Side-chain changes in a nanobody against a Bacillota STAS protein

A phenylalanine set in a loop among acidic residues was the most distinctive feature of this site on the sulfate transporter/antisigma-factor antagonist STAS from Bacillota. Beside it lay helices bearing aliphatic and charged side chains. Every effect described here rests on a computed assessment of a predicted structure, with nothing measured.

Target sequence: MLNIKTERQKGKISFSLSGQFDMGTADILEDAVENEDLTGVQSIAFVLSKLEFIDSTGIGELIKYYRKFAGQGITMELINENPEIEEVLELIGVREIMAEN

Starting nanobody (VHH): QVQLAETGGGLVQPGGARTLSCAASESSSRPIQMGWYRQAPGKPRELVAEINLIGRAKYGDSLKGRFTISRDNAANTVNLQMNNLAPEDTALYYCNAGTLLGGEIYDYWGQGTQVTVSS

The predicted pose of the binder on its target:
């Protein structure tokens, strides 16, 4: 199960993810993002600190949104304090993909 | 480019045990996760178990702790230990792996191995 807490502040949206981010739950994130009006948004954060699991589908979603938001001039960041999730992101090179222009 | 080879299926009596194995052949990148799905006749395919490259595992809700997944990174192999098997566990079991290559996600599926639980 994936739960998403959405917070808006002036020009910024934060999506905090908890639970399982995988093939069975990717549509939950898609719905949460689609429910937000991006007019005037300058930055978006995905907070991964409470994720329990992420697989290739979840990672693919993050890369997809990174590219989509970059094309719209919106800065995206991944905020994460969970060392297990961070190790996955680093081992497969997600941080490096998102640092490329 | 990844080929998945499943072994270990077959006929088993109720209450019995079985280990399924899946080996990933050549790959330019290590799978982010490897795992097992199953599909019984007339039912949708469902998650059995997944294990990521750092050893964190996830299991399907209906398994009640009877199944254990493990991963051997050196052999690029995932194993599923199934205990206390019941007729409702009869299904075609598929190995699955996801990879990231060149910034793109690729999903791979094995051909499936049949497990049949019958008296």
């Amino acid at each position: 199960m994936l739960n998403i807490k959405t917070e808006r502040q002036k020009g910024k949206i934060s999506f905090s993810l908890s639970g399982q981010f995988d093939m069975g739950t990717a549509d939950i994130l898609e719905d949460a993002v689609e429910n937000e009006d991006l007019t005037g948004v300058q930055s978006i954060a995905f907070v991964l600190s409470k994720l329990e699991f992420i697989d290739s589908t979840g990672i693919g979603e993050l890369i997809k949104y990174y590219r989509k938001f970059a094309g719209q001039g919106i800065t995206m960041e991944l905020i994460n304090e969970n060392p297990e999730i961070e190790e996955v992101l680093e081992l497969i090179g997600v941080r490096e993909i998102m640092a490329e222009n | 480019q990844v080929q998945l080879a499943e072994t270990g299926g077959g006929l088993v009596q109720p209450g019995g045990a079985r280990t399924l194995s899946c080996a990933a052949s050549e790959s330019s990148s290590r799978p982010i996760q490897m795992g097992w799905y199953r599909q019984a006749p007339g039912k949708p395919r469902e998650l059995v178990a997944e294990i990521n490259l750092i050893g964190r595992a996830k299991y399907g809700d209906s398994l009640k702790g009877r199944f254990t997944i493990s991963r051997d990174n050196a052999a690029n192999t995932v194993n599923l230990q199934m205990n206390n098997l019941a007729p409702e566990d009869t299904a075609l079991y598929y190995c699955n792996a996801g990879t990231l290559l060149g910034g793109e996600i690729y999903d791979y599926w094995g051909q499936g191995t049949q497990v049949t639980v019958s008296s």

Numbering runs sequentially along each chain, without an antibody scheme, and residues belong to the nanobody unless marked as the target's. Each step was compared with the parent sequence, meaning the best design up to that point.

1. Arginine in place of Gln33 (CDR1) came with tryptophan in place of Gly98 (CDR3). Gln33 had rested on target Asp55 and hydrogen-bonded to target Ser56, which Gly98 only grazed. The pair was predicted to bind far worse. No reliable binding geometry emerged, perhaps because there was too little room for such large side chains.

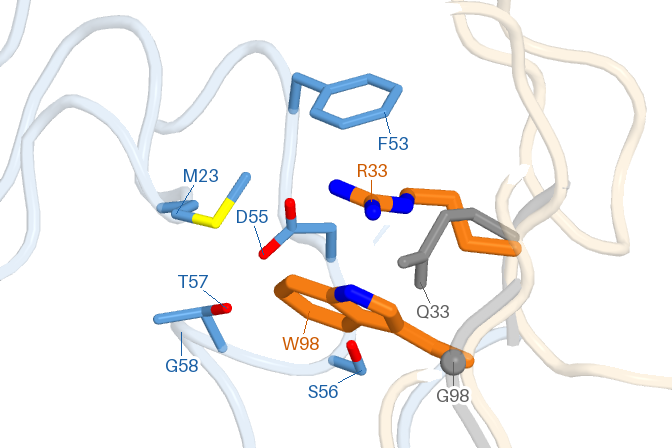
Arginine at 33 and tryptophan at 98 are overlaid on the parent's pose near target Asp55, Ser56 and Thr57, with old side chains gray, new ones orange and target residues blue. Throughout, dashed lines are the polar contacts of just the one model drawn; a bond that most other predictions lack is treated as absent in the text.

2. Histidine went in place of Arg56 (CDR2), and tyrosine in place of Ile105 (CDR3). The arginine had formed a salt bridge with target Glu84, while the isoleucine lay against target Ser56 and Gly60. Computed binding went down sharply, and the nanobody could not be placed with confidence. A lost charge pair or crowding against the helix could each have contributed.

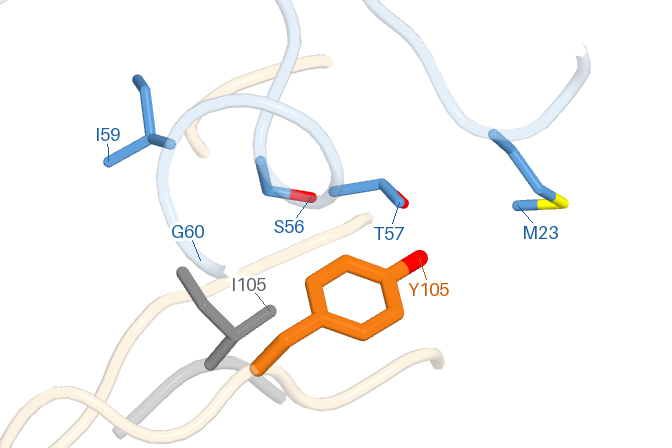
Tyrosine in place of Ile105 is shown near target Ser56, Ile59 and Gly60.

3. Arginine in place of Gly98, which had only brushed target Ser56, was tried alone. It was computed to be strongly unfavorable. The complex had no dependable arrangement, as with tryptophan here earlier, suggesting that this position lacked space for a large side chain.

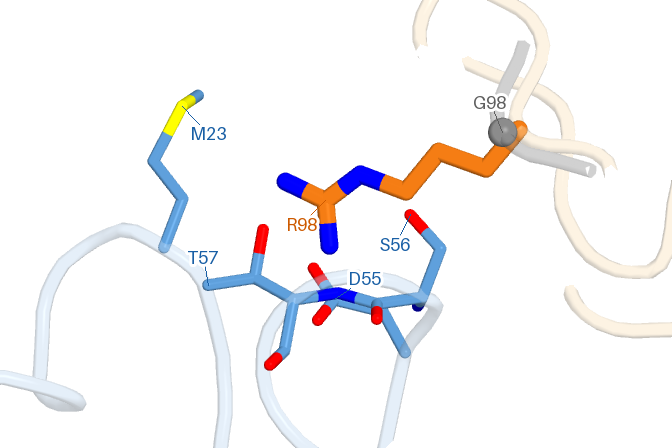
Arginine in place of Gly98 is overlaid on the parent's pose near target Met23 and Ser56.

4. Valine was put in place of Ile32, a CDR1 residue nestled against target Asp55, Ser56, Ile59 and Ile92. The variant underperformed in silico by a wide margin, and its placement was uncertain. Valine is only one carbon smaller, so isoleucine's full reach may have been needed to bridge the target's loop and helices.

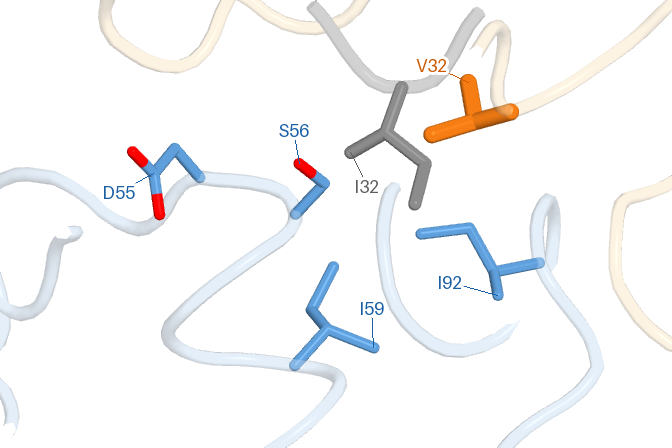
Valine in place of Ile32 appears among target Asp55, Ser56, Ile59 and Ile92.

5. CDR2 received isoleucine in place of Leu53 and threonine in place of Ile54. Leu53 had touched target Leu91, and Ile54 target Glu84, Glu87 and Val88. Computed binding went up, and both changes were kept. Ile53 reached target Val88 as well as Leu91, Thr54 hydrogen-bonded to target Glu84, and Asn52 settled against target Phe53. A hydroxyl plausibly suited the acidic neighbors better than a hydrocarbon, though neither change was tested alone.

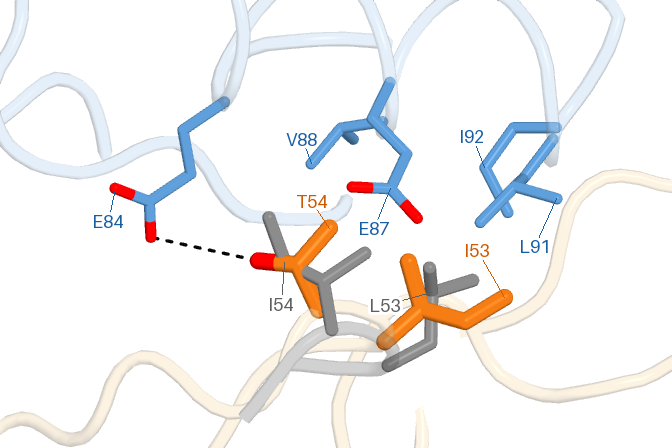
Isoleucine at 53 and threonine at 54 are shown with target Glu84, Glu87, Val88 and Leu91.

6. In CDR3, lysine in place of Leu100 accompanied valine in place of Ile105. Leu100 had sat on target Ile63, Ile92 and Ile97, and Ile105 on target Ser56, Ile59 and Gly60. This design was predicted to bind worse. Lys100 hydrogen-bonded to the backbone of target Ile92 but left target Ile63, while Val105 fell short of target Ile59. The new bond apparently did not repay the lost hydrophobic contact.

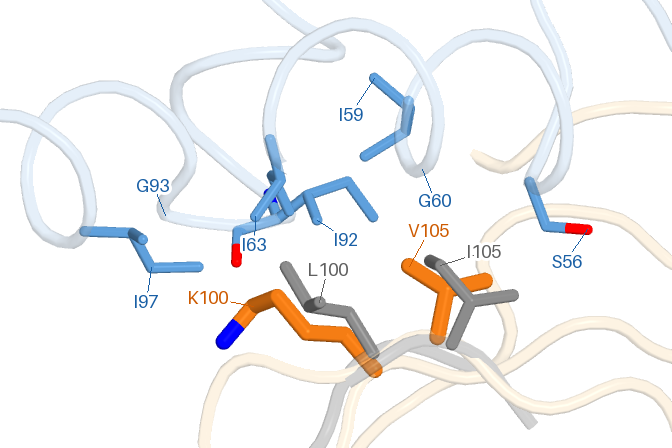
Lysine at 100 and valine at 105 are drawn with target Ile59, Ile63, Ile92 and Ile97.

7. Tyrosine went in place of Glu50 (CDR2), which had touched target Phe53 and sat near the like charge of target Asp55. The change was computed to be unfavorable. Tyr50 hydrogen-bonded to that aspartate, yet Ile32, Asn52 and Ile53 lost contact with target Asp55, Phe53 and Val88, respectively. The ring may have relieved repulsion at the price of displacing its neighbors.

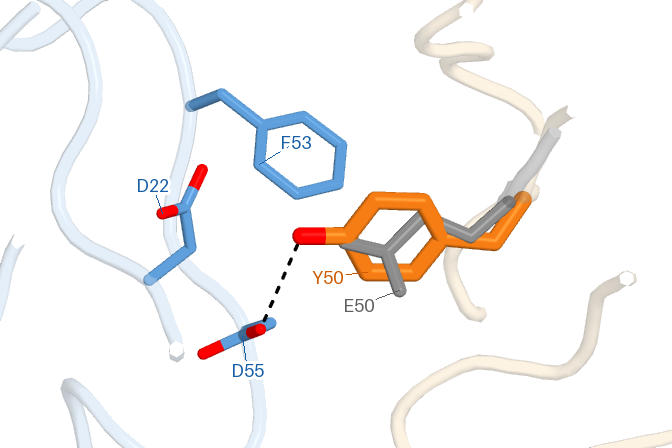
Tyrosine in place of Glu50 appears beside target Asp22, Phe53 and Asp55.

8. Leucine in place of Thr99 was paired with lysine in place of Asp107, both in CDR3. Thr99 had no consistent target contact, and Asp107 only skimmed target Ser56. The pair outperformed the parent sequence in silico and was carried forward. Lys107 hydrogen-bonded to target Thr57, Leu99 grazed target Ser56, and Ile53 gained target Ile92. Lysine's longer reach offered a plausible explanation, but the two contributions could not be separated.

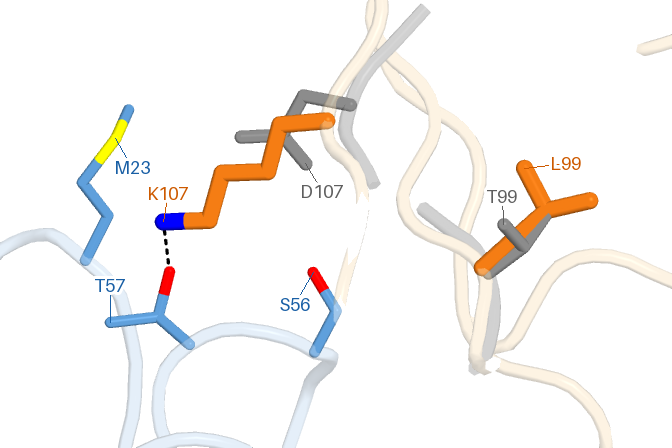
Leucine at 99 and lysine at 107 are shown near target Met23, Ser56 and Thr57.

9. Tyrosine was tried in place of Arg56, which had lain against target Phe53 while pairing with target Glu84. Computed binding went down. Tyr56 kept the phenylalanine contact, but the salt bridge disappeared, as did Thr54's hydrogen bond to the same glutamate. Arginine probably helped hold this part of CDR2 against the acidic helix.

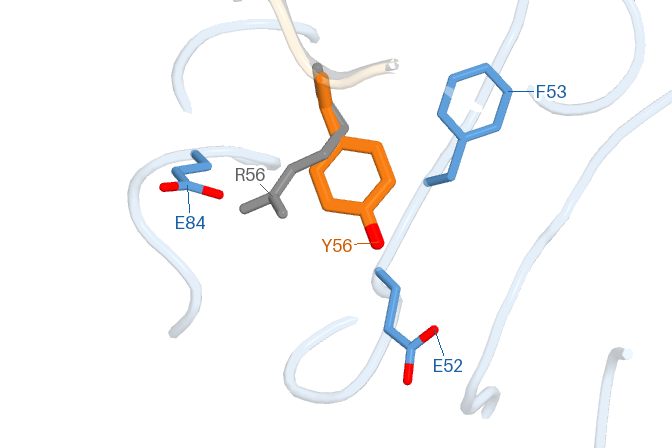
Tyrosine in place of Arg56 is drawn with target Glu52, Phe53 and Glu84.

10. This step combined threonine in place of Ile32 with tyrosine in place of Leu100. Ile32 had contacted target Asp55, Ser56, Ile59 and Ile92, and Leu100 target Ile63, Ile92 and Ile97. The combination was predicted to bind far worse and gave no trustworthy complex. Adding polarity at both positions, and bulk at one, likely suited the target's isoleucine cluster poorly.

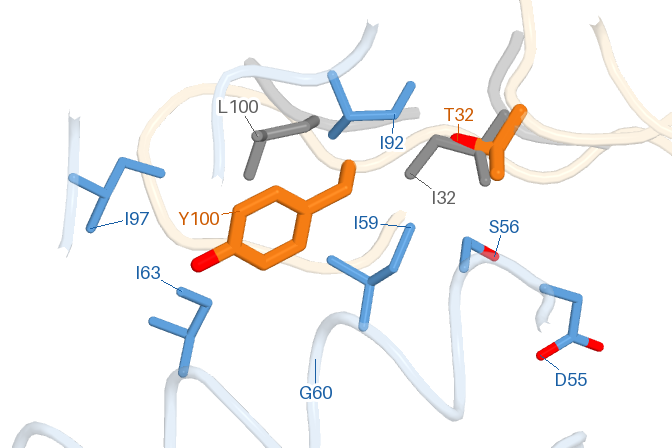
Threonine at 32 and tyrosine at 100 appear with target Ile59, Ile63, Ile92 and Ile97.

11. Leucine in place of Ile32 came with proline in place of Asn52 (CDR2). Ile32 had spanned target Asp55, Ser56, Ile59 and Ile92, while Asn52 leaned on target Phe53. Computed binding went down steeply, leaving no reliable contacts to inspect. Leucine's different branching or proline's constraint on the backbone could have been responsible.

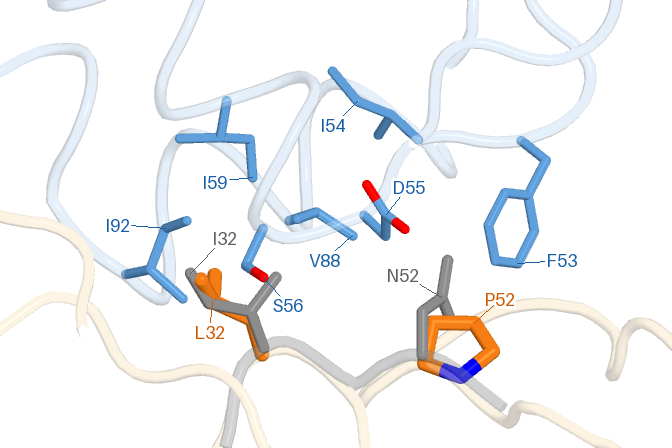
Leucine at 32 and proline at 52 are shown near target Phe53, Asp55, Ile59 and Ile92.

12. Isoleucine went in place of Lys58 (CDR2), which had touched target Gln20 and Phe53 and formed a salt bridge with target Asp22. The change was computed to be favorable and joined the parent sequence. Ile58 retained the glutamine and phenylalanine contacts without the bridge. Exposed salt bridges often contribute little, and a compact hydrophobic group may have suited the ring better.

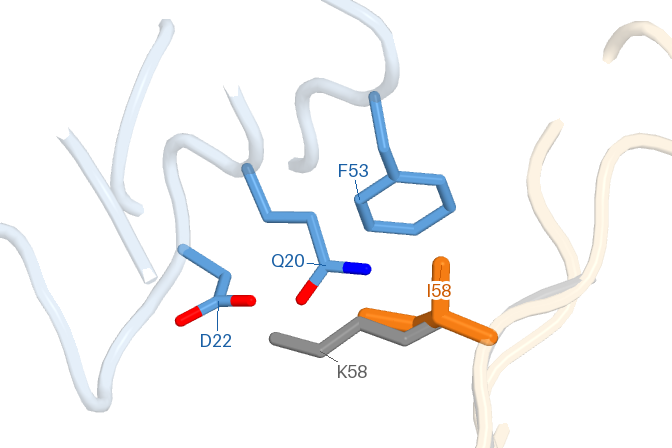
Isoleucine in place of Lys58 appears beside target Gln20, Asp22 and Phe53.

13. Tyrosine was then put in place of Ile58, the new neighbor of target Gln20 and Phe53. It underperformed in silico. Tyr58 kept both contacts and added a hydrogen bond to the glutamine, but Thr54 lost its bond to target Glu84. The larger ring may have shifted CDR2.

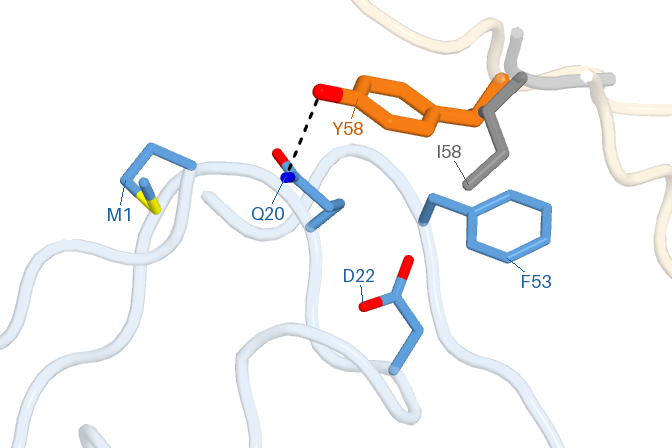
Tyrosine in place of Ile58 is drawn with target Gln20, Asp22 and Phe53.

14. Asparagine in place of Gln33 accompanied histidine in place of Lys107. The old residues had hydrogen-bonded to target Ser56 and Thr57, respectively. The variant was predicted to bind worse. Asn33 preserved glutamine's contacts, while His107 still touched target Thr57 but bonded to target Ser56 instead. These similar contacts did not clearly explain the decline.

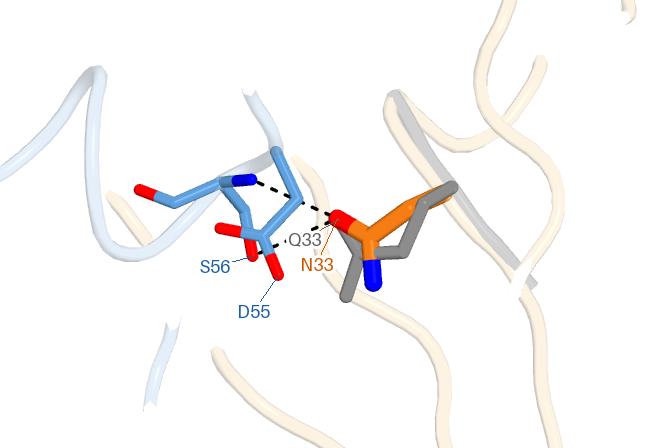
Asparagine in place of Gln33 is shown with target Asp55 and Ser56.

15. Asparagine went in place of Thr54, and tyrosine in place of Arg56. Both old residues had engaged target Glu84, by hydrogen bond and salt bridge, respectively. Together the changes were computed to be unfavorable. Asn54 bonded to that glutamate's backbone, and Tyr56 lay against target Glu52 and Phe53. As in step 9, the missing charge pair was a likely cost.

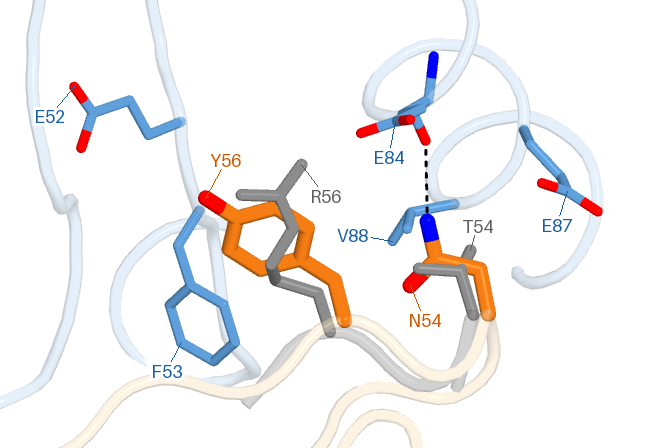
Asparagine at 54 and tyrosine at 56 appear near target Glu52, Phe53, Glu84 and Val88.

16. CDR3 took glutamate in place of Leu100 and lysine in place of Gly103. Leu100 had covered target Ile92 and Ile97, and Gly103's backbone had hydrogen-bonded to target Arg67. Computed binding went down. Those contacts persisted, and Lys103 added a salt bridge to the target's own Glu100. Placing a carboxylate against isoleucines may have outweighed that gain, consistent with lysine at the same position in step 6.

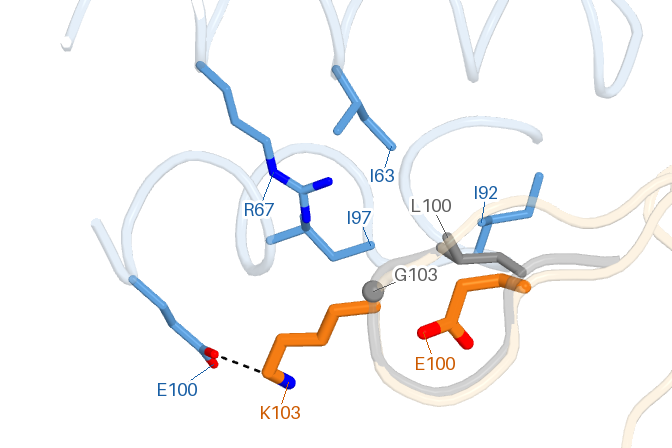
Glutamate at 100 and lysine at 103 are drawn with target Arg67, Ile92, Ile97 and Glu100.

The best design came from step 12 and was predicted to bind far better than the start. Its retained changes were Ile53, Thr54, Ile58, Leu99 and Lys107.

Final sequence: QVQLAETGGGLVQPGGARTLSCAASESSSRPIQMGWYRQAPGKPRELVAEINITGRAIYGDSLKGRFTISRDNAANTVNLQMNNLAPEDTALYYCNAGLLLGGEIYKYWGQGTQVTVSS

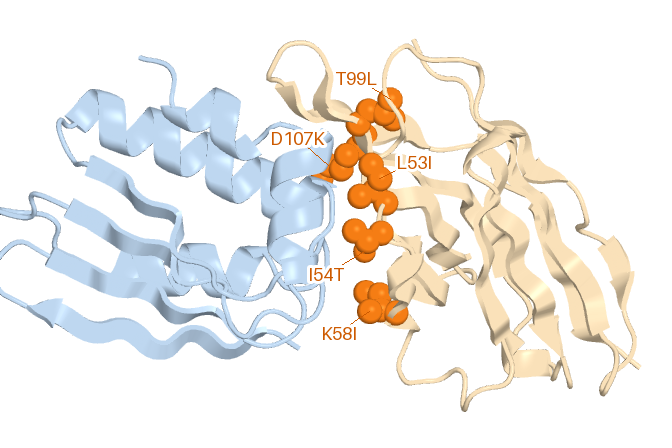
The whole final complex shows the target in pale blue and the nanobody in pale orange, with side chains that differ from the start as orange spheres.

Against this target, the predictions favored closely fitting aliphatic side chains on the hydrophobic surfaces: Ile32 between target Asp55 and Ile92, Ile53 on target Val88 and Leu91, Ile58 beside target Phe53, Leu100 on target Ile92 and Ile97, and Ile105 over target Ile59 and Gly60. Framework Tyr37 and Trp109 covered target Met23, although neither was varied.

Around that core they favored specific polar partners: Gln33 for target Ser56, Thr54 and Arg56 for target Glu84, and Lys107 for target Thr57. Glu104 and the Gly103 backbone held target Arg67.

Single changes argued against shortening Ile32, putting a large residue at Gly98, or introducing tyrosine at 50, 56 or 58. Paired changes suggested, less firmly, avoiding charge at 100. An added hydrogen bond or salt bridge often accompanied worse predicted binding, so each was best judged together with what its neighbors lost.